# Reshaping a minibinder against an Rrf2 family regulator

A tyrosine, the only one in the target chain, sits on a helix among leucine and isoleucine side chains at the site this binder covers. The target is an Rrf2 family transcriptional regulator from Paracoccaceae, possibly a single domain of it. Every structure and effect described here comes from computational prediction of the complex, not from measurement.

Target sequence: MSRVLHALLHLAEMDHPATSQLIAQMLQTNSAVVRRTMAGLREAGIVTSVKGHGGGWTLQRPLDDVTLLDIYRALGEPLLFAIGIDSEQTTCVLARAANAATSAALQKAQSEFEKSLAGTTVSQIGQVLESRQGGH

Starting binder: SPLSGLSPRIRRILAVAAVGYRLMMSSLRRRRRRLVREARGPREAEERALEEEEKEDFMAIAGAAFVANAVRAAEEEEEKEEQ

Backbone model:
């Protein structure tokens, strides 16, 4: 279960900002972790913080305009099989085949993955999640 | 969805995606274990675990979306070729 996606879906249904503590309570997680995660989403332009009494986190733009790629990048692009120092040791089976051709194939796979995520919005994922909840 | 009834092209897409997904998830789990092991106390360990579990959980959803999109694209290509 992605708590980031559920937090965003909850914010879209609320007519007021939500504190990190409220979000952590709703998602049964740690408020300090929520605060750091929301700060990353703020840096990515997905949420914003409202100061003062009644403040908290709110969406900066509609979830129809937020893609899975936007979230992927806000989480630090945690796709590790493409090319990188850590992947060299974990992809030794693939790396033994053909160094340049294998690297090109992984870069192409990374590009196709990102292209696919850019075409899927959080609103679209929310429709799937709501269907599962309502359909049981 | 079940693999039965799917074209050979779509089955190949799913098989390749499954390998890539396993490699990615293995790498993310190793990173989580490392960060938790390097944590300076129980509170930091818990927070690192939750943060890295979120990346794992998001990537599971992102991977499913990628596969669904790849299958749709392959189905559209096959339909176009039959015309």
């Amino acid at each position: 279960m992605s708590r980031v996606l559920h937090a965003l879906l909850h914010l879209a249904e609320m007519d007021h900002p939500a504190t990190s503590q409220l979000i952590a309570q709703m998602l049964q997680t740690n408020s300090a972790v929520v605060r750091r995660t929301m700060a990353g989403l703020r840096e990515a332009g997905i949420v914003t913080s409202v100061k003062g009494h009644g403040g908290g986190w709110t969406l900066q733009r509609p979830l129809d305009d937020v893609t899975l790629l936007d979230i992927y990048r806000a989480l630090g692009e945690p796709l590790l099989f493409a090319i990188g120092i850590d992947s060299e040791q974990t992809t030794c089976v693939l790396a033994r085949a053909a160094n340049a051709a294998t690297s090109a194939a992984l870069q192409k796979a990374q590009s196709e993955f990102e292209k696919s995520l850019a075409g899927t919005t959080v609103s679209q994922i929310g429709q799937v999640l709501e269907s599962r909840q309502g359909g049981h | 969805s079940p693999l039965s009834g799917l074209s050979p092209r779509i089955r190949r897409i799913l098989a390749v995606a499954a390998v890539g997904y396993r490699l990615m998830m293995s790498s993310l789990r190793r990173r989580r274990r490392r960060l938790v092991r390097e944590a300076r106390g129980p509170r930091e360990a818990e927070e690192r675990a939750l943060e890295e579990e979120e990346k794992e959980d998001f990537m599971a959803i992102a991977g499913a979306a990628f596969v669904a999109n790849a299958v749709r694209a392959a189905e559209e290509e096959e339909e176009k070729e039959e015309q």

The 83-residue minibinder meets the target mainly through its second helix. Every edit is to the binder, and each variant is compared with the template, the best design so far.

## 1. Glu47Val, Glu54Trp, Phe58Asn

Predicted binding is far weaker with Glu47Val, Glu54Trp and Phe58Asn. No reliable pose emerges. In the template, Glu47 pairs with target Arg36, Glu54 hydrogen-bonds to the target's N-terminus, and Phe58 nestles among target Leu5, Leu68, Ile71, Tyr72 and Leu75. Asparagine seems too small and polar for that pocket, though any of the three could be responsible.

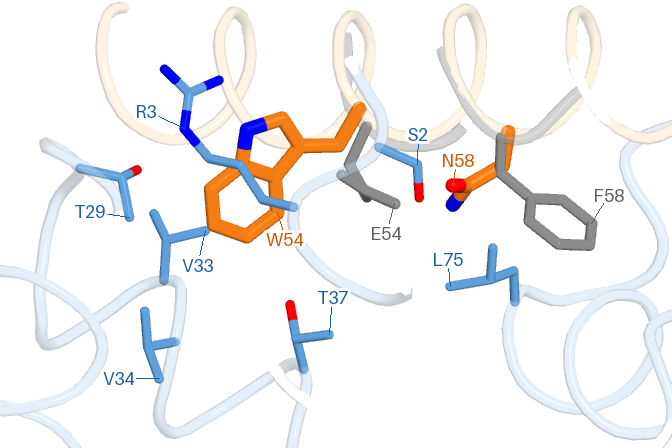
Glu54Trp and Phe58Asn overlaid on the template's pose near target Ser2, Arg3 and Leu75, with old side chains gray, new ones orange and target residues blue. Each close-up shows one of several predicted models, with close polar atoms joined by dashes; the description keeps to bonds found in a majority of the models.

## 2. Glu54Gln, Ala65Val, Asn69Asp

Glu54Gln, Ala65Val and Asn69Asp together raise predicted affinity, and this becomes the template. Gln54 trades the N-terminal hydrogen bonds for one to target Thr37. Val65 packs against target Leu68 and Thr120, where alanine made only glancing contact, a plausible source of the gain. Asp69 keeps the hydrogen bond to target Ser116 but loses that to Thr120.

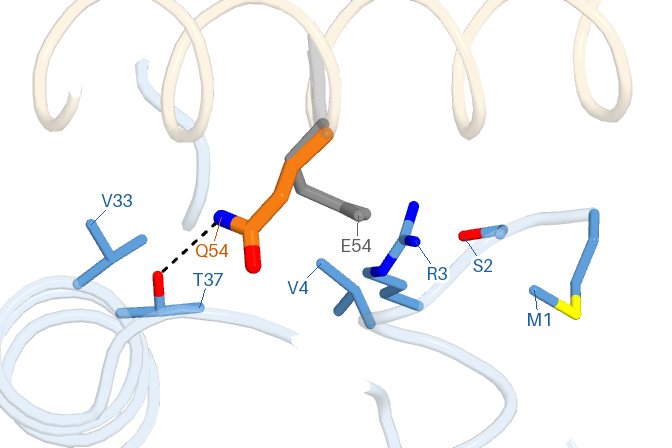
Glu54Gln with target Ser2, Val4 and Thr37.

## 3. Ser27Val, Phe58His, Asp69Gln

The calculation strongly disfavors Ser27Val, Phe58His and Asp69Gln. The binder cannot be placed with confidence. Ser27 only grazes the target, while Asp69 bonds to target Ser116. Histidine keeps a ring at position 58, but its polar nitrogens probably suit the greasy pocket poorly.

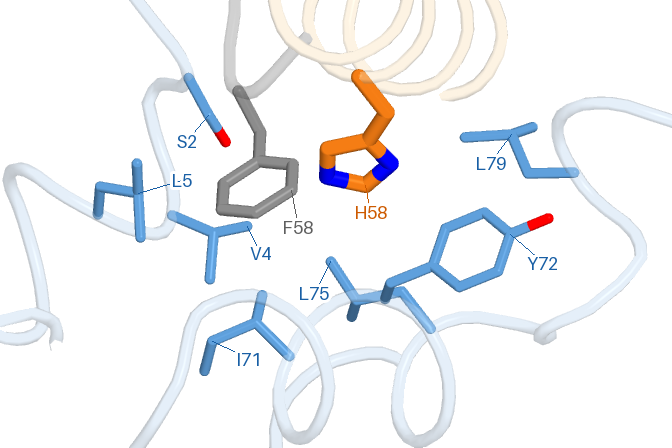
Phe58His with target Leu5, Ile71, Tyr72 and Leu75.

## 4. Glu47Tyr, Gln54Lys, Met59Tyr

Glu47Tyr, Gln54Lys and Met59Tyr underperform badly in silico. With the pose uncertain, only the template offers clues. Its flexible Met59 fits among target Tyr72, Pro78, Leu80 and Phe113, where a rigid ring may not. Lys54 would also bring positive charge near target Arg3.

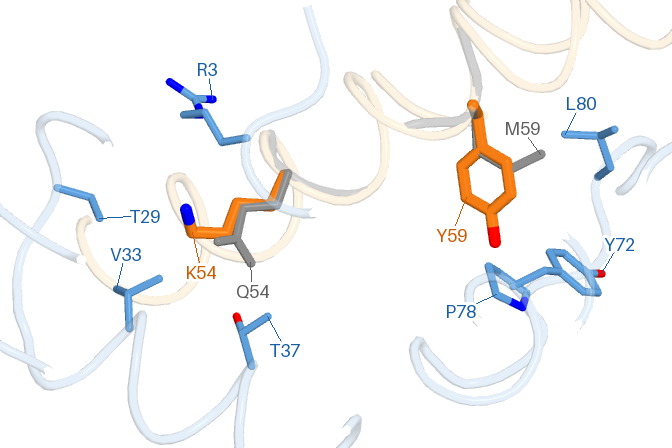
Met59Tyr and Gln54Lys with target Arg3, Thr37, Tyr72 and Pro78.

## 5. Glu47Pro, Leu50Ala, Phe58Tyr

With Glu47Pro, Leu50Ala and Phe58Tyr, predicted affinity is much lower. There is no trustworthy pose. Proline could disturb the second helix, alanine shortens a side chain resting on target Asn30 and Val33, and tyrosine adds a hydroxyl to the nonpolar pocket.

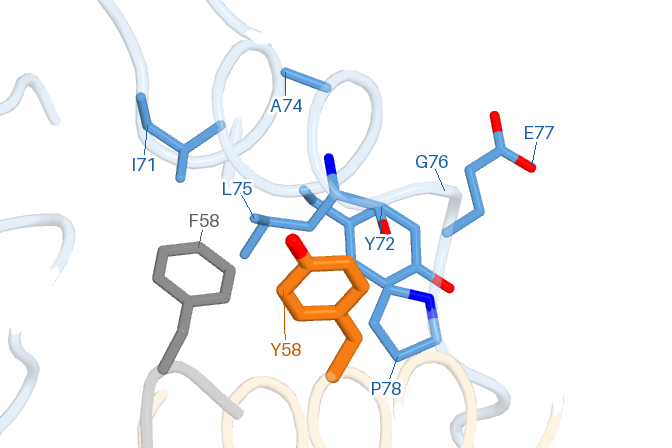
Phe58Tyr overlaid on the template's pose beside target Ile71, Tyr72 and Leu75.

## 6. Tyr21Phe, Val65Ala, Asp69Asn

Tyr21Phe, Val65Ala and Asp69Asn are predicted to diminish binding. Position 21 has no consistent target contact either way. Ala65 gives up valine's packing on target Leu68 and Thr120, while Asn69 regains its Thr120 hydrogen bond. The two reversions suggest that Val65, Asp69 or both contributed to the earlier gain.

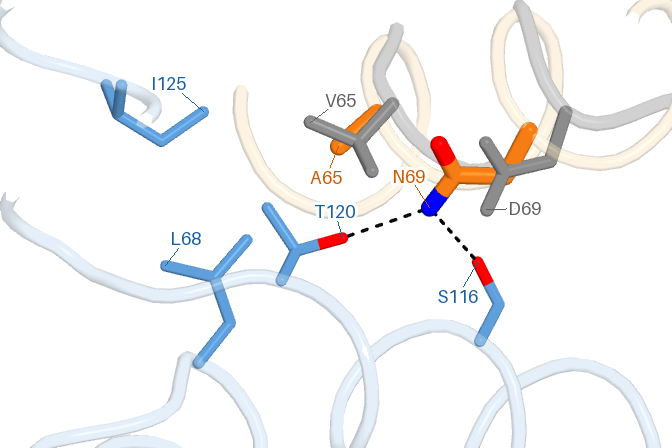
Val65Ala and Asp69Asn with target Leu68, Ser116 and Thr120.

## 7. Leu28Val, Lys55Met, Phe66Trp

Predicted binding is weaker for Leu28Val, Lys55Met and Phe66Trp. Val28 settles on target Pro78, and Met55 adds target Leu75 to its Pro78 contact. Trp66 keeps target Phe113 and exchanges Glu112 for Ala109 and Ser116. This looks like reasonable packing, so the contacts leave the decline unexplained.

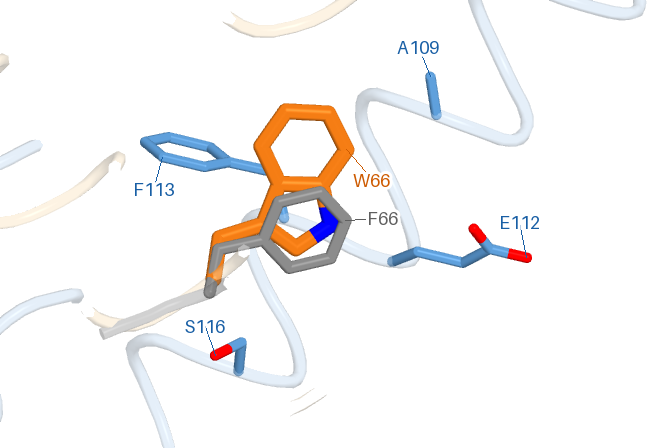
Phe66Trp with target Ala109, Glu112, Phe113 and Ser116.

## 8. Glu47Met, Met59Lys, Phe66Gln

Glu47Met, Met59Lys and Phe66Gln sharply lower predicted affinity. No dependable pose remains. Lysine would put a charge into methionine's hydrophobic niche, and glutamine removes the ring lying against target Glu112 and Phe113. Either could be costly.

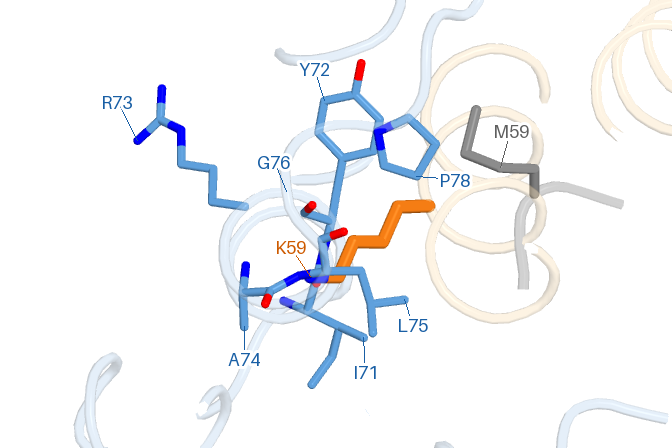
Met59Lys overlaid on the template's pose near target Tyr72, Leu75 and Pro78.

## 9. Glu47His, Glu51Ser, Met59Arg

The variant with Glu47His, Glu51Ser and Met59Arg is heavily disfavored by the calculation. Its placement is unresolved. Both glutamates that pair with target Arg36 are gone, and position 59 again carries a charge that likely suits its nonpolar surroundings poorly.

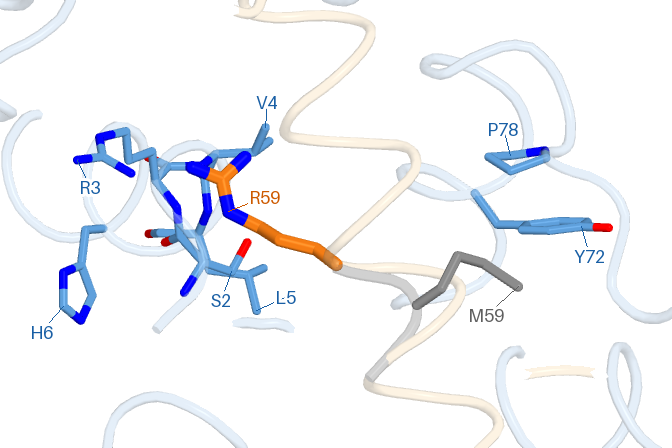
Met59Arg overlaid on the template's pose near target Leu5, Tyr72 and Pro78.

## 10. Met24Ala, Leu50Asn, Val65Trp

Met24Ala, Leu50Asn and Val65Trp make predicted binding much weaker. Ala24 still touches target Leu80, but Asn50 only brushes Asn30 and Val33, where leucine packed. Trp65 leaves target Leu68, hydrogen-bonds to Thr120 and reaches Ile125 and Val128. Its bulk may shift the helix, since Gln54 also loses target Val4.

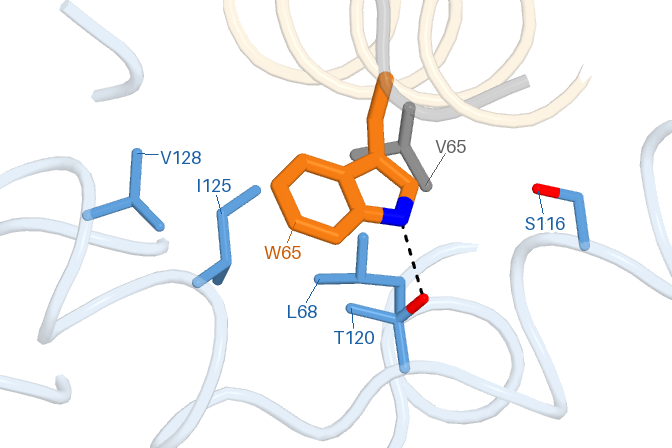
Val65Trp with target Leu68, Thr120, Ile125 and Val128.

## 11. Met24Tyr, Glu47Ala, Asp57Arg

In silico, Met24Tyr, Glu47Ala and Asp57Arg underperform by a wide margin. Tyr24 adds contact with target Leu79, while Ala47 loses the Arg36 salt bridge and most contact with Val33. Arg57 bonds to the backbone of target Met1 but replaces a salt bridge to Arg3 with a likely repulsion.

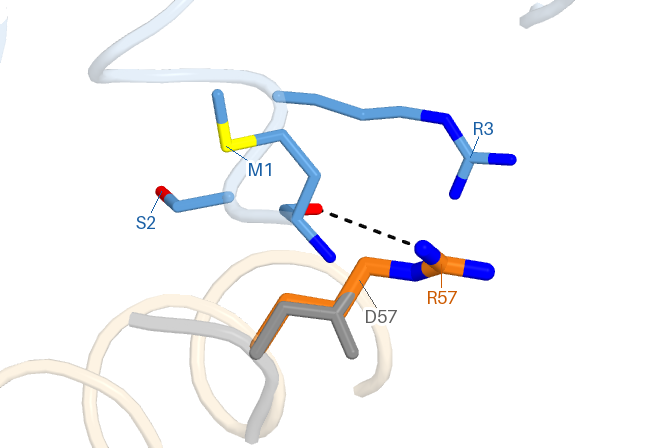
Asp57Arg with target Met1, Ser2 and Arg3.

## 12. Ser27Glu, Leu50Ala, Gln54Glu

Predicted affinity falls steeply with Ser27Glu, Leu50Ala and Gln54Glu. Glu27 finds no lasting partner, and Ala50 keeps target Val33 but loses Asn30. Glu54 recovers its hydrogen bonds to the target's N-terminus. Thinner packing at position 50 may be the cost, though the edits cannot be separated.

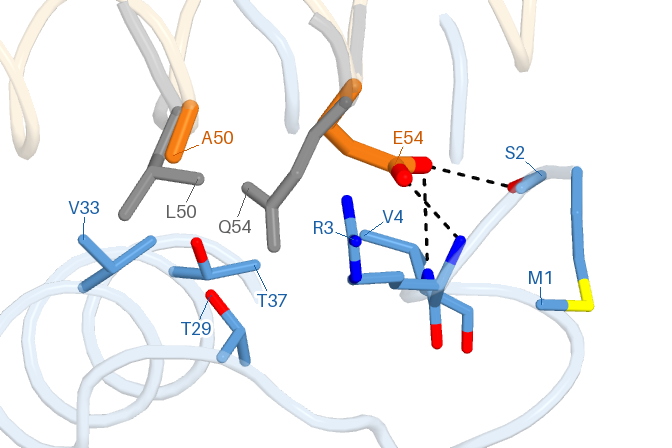
Gln54Glu and Leu50Ala with target Ser2, Arg3, Val4 and Val33.

## 13. Glu47Asp, Ala62Lys, Phe66Gln

Glu47Asp, Ala62Lys and Phe66Gln are predicted to diminish binding greatly. The model finds no convincing pose. Aspartate keeps the charge with less reach. Ala62 sits against target Phe113 and Leu117, probably leaving little room for lysine, and Phe66's ring is again lost.

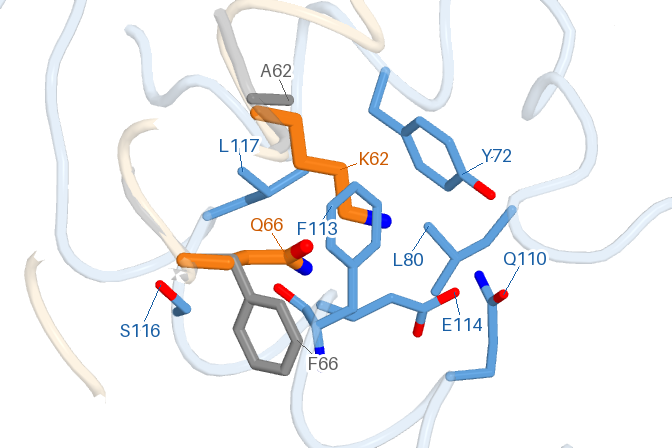
Ala62Lys and Phe66Gln overlaid on the template's pose near target Phe113, Ser116 and Leu117.

## 14. Glu47Asn, Gln54Glu, Gly63Phe

Predicted binding is stronger with Glu47Asn, Gln54Glu and Gly63Phe, which carry forward as the new template. Asn47 stays on target Val33 and exchanges the Arg36 salt bridge for a hydrogen bond to Asn30, so that bridge appears dispensable. Glu54 bonds to target Ser2 and the backbone of Arg3 and Val4, a natural perch for a carboxylate at a helix's start. Phe63 packs on target Leu80, whereas glycine merely grazed Phe113. Since Glu54 also appeared in variant 12, it does not guarantee a gain.

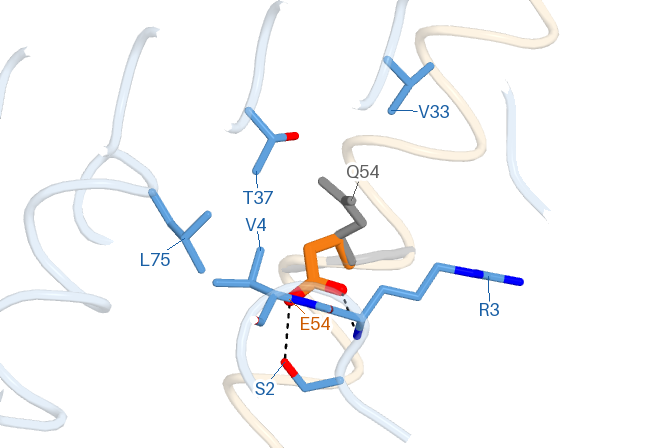
Gln54Glu with target Ser2, Arg3 and Val4.

## 15. Leu50Phe, Glu51Thr, Glu54Arg

The calculation disfavors Leu50Phe, Glu51Thr and Glu54Arg. Phe50 keeps target Val33 and adds Thr29. Thr51, however, gives up the remaining salt bridge to target Arg36, and Arg54 loses the N-terminal hydrogen bonds while placing a like charge beside Arg3. Electrostatics is a plausible cause.

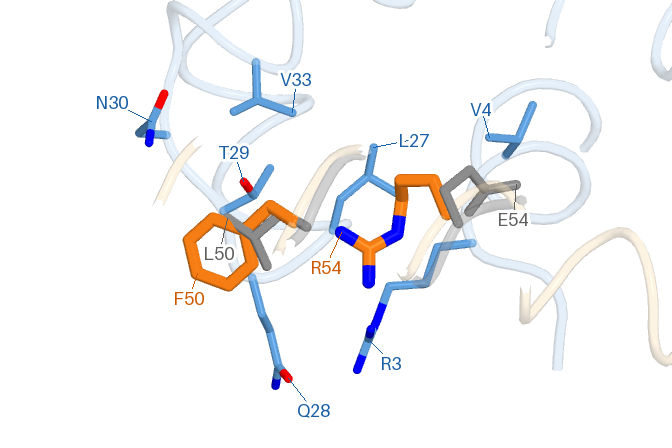
Glu54Arg and Leu50Phe with target Arg3, Val4, Thr29 and Val33.

## 16. Met24Glu, Asn47Trp, Val65Thr

Met24Glu, Asn47Trp and Val65Thr lower predicted affinity. Glu24 sets a charge against target Leu80, and Trp47 forfeits the Asn30 hydrogen bond to lie on target Ala32 and Val33. Thr65 retains target Leu68 and touches Thr120, but is more polar than valine. Each may cost something.

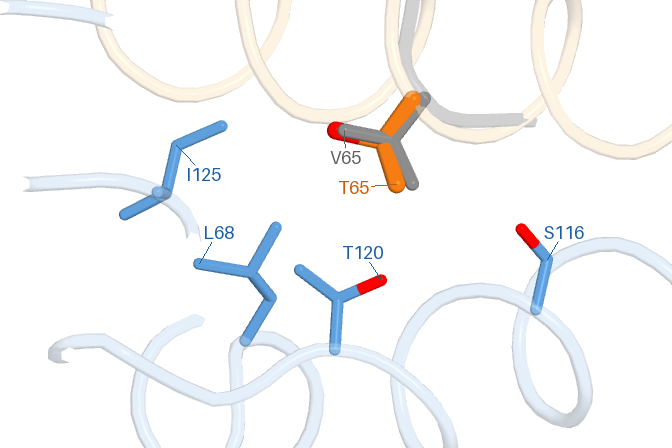
Val65Thr with target Leu68 and Thr120.

## 17. Leu50Phe, Glu51Gln, Glu54Leu

Leu50Phe, Glu51Gln and Glu54Leu leave predicted binding essentially unchanged, and the template stays. Phe50 again adds target Thr29, and Gln51 rests on Arg36 without a salt bridge. Leu54 replaces hydrogen bonds with packing on target Arg3, Val4 and Thr37, while binder Glu53 and Asp57 pair with Arg3, perhaps compensating. Comparison with variant 15 suggests that Arg54 or Thr51 was the liability there.

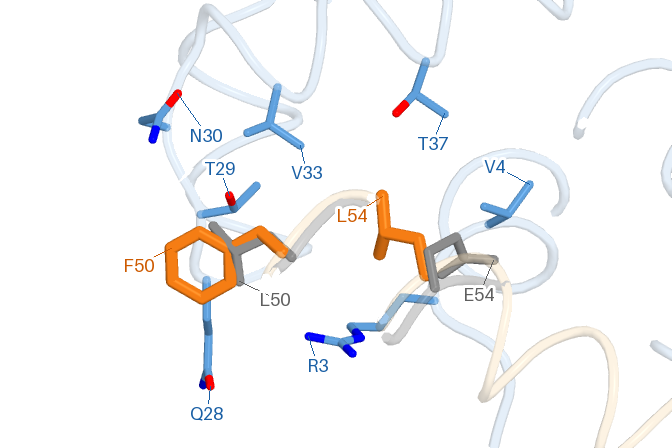
Glu54Leu and Leu50Phe with target Arg3, Val4, Thr29, Val33 and Thr37.

## What the target wants

The best design is variant 14, which has a confidently modelled interface and far stronger predicted binding than the start. Its net edits are Glu47Asn, Gly63Phe, Ala65Val and Asn69Asp.

Final binder: SPLSGLSPRIRRILAVAAVGYRLMMSSLRRRRRRLVREARGPREAENRALEEEEKEDFMAIAFAVFVADAVRAAEEEEEKEEQ

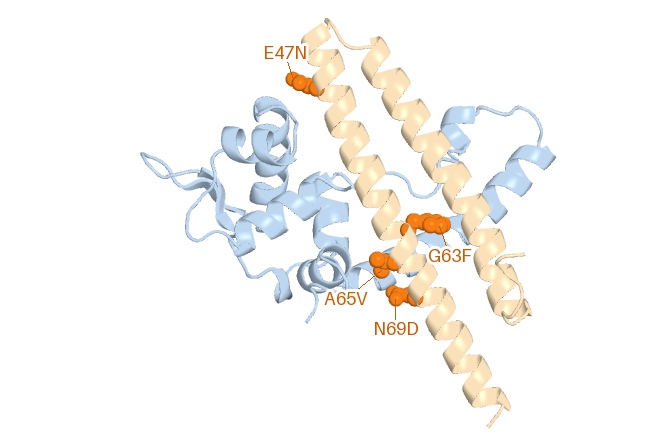
The final complex, with the target pale blue, the binder pale orange and side chains that differ from the start as orange spheres.

Because edits always came in groups, preferences at single positions are inferences. The predictions favor a hydrophobic core on the binder's second helix: Phe58 in the pocket beside target Tyr72, flexible Met59 next to it, small Ala62 against target Phe113 and Leu117, and Val65 on target Leu68. Phe63 and Phe66 extend this surface over target Leu80 and Phe113.

Around the core, they favor Asn47 bonding to target Asn30, a sizeable nonpolar residue at 50 on target Val33, and Asp69 bonding to target Ser116. Glu51 and Glu54 suit target Arg36 and the N-terminus, although glutamine and leucine there are tolerated alongside Phe50.

The calculations disfavor variants with polar groups at 58 or 66, charge or a ring at 59, lysine at 62, tryptophan at 65 or 66, a small or polar residue at 50, or positive charge at 54 or 57, close to target Arg3.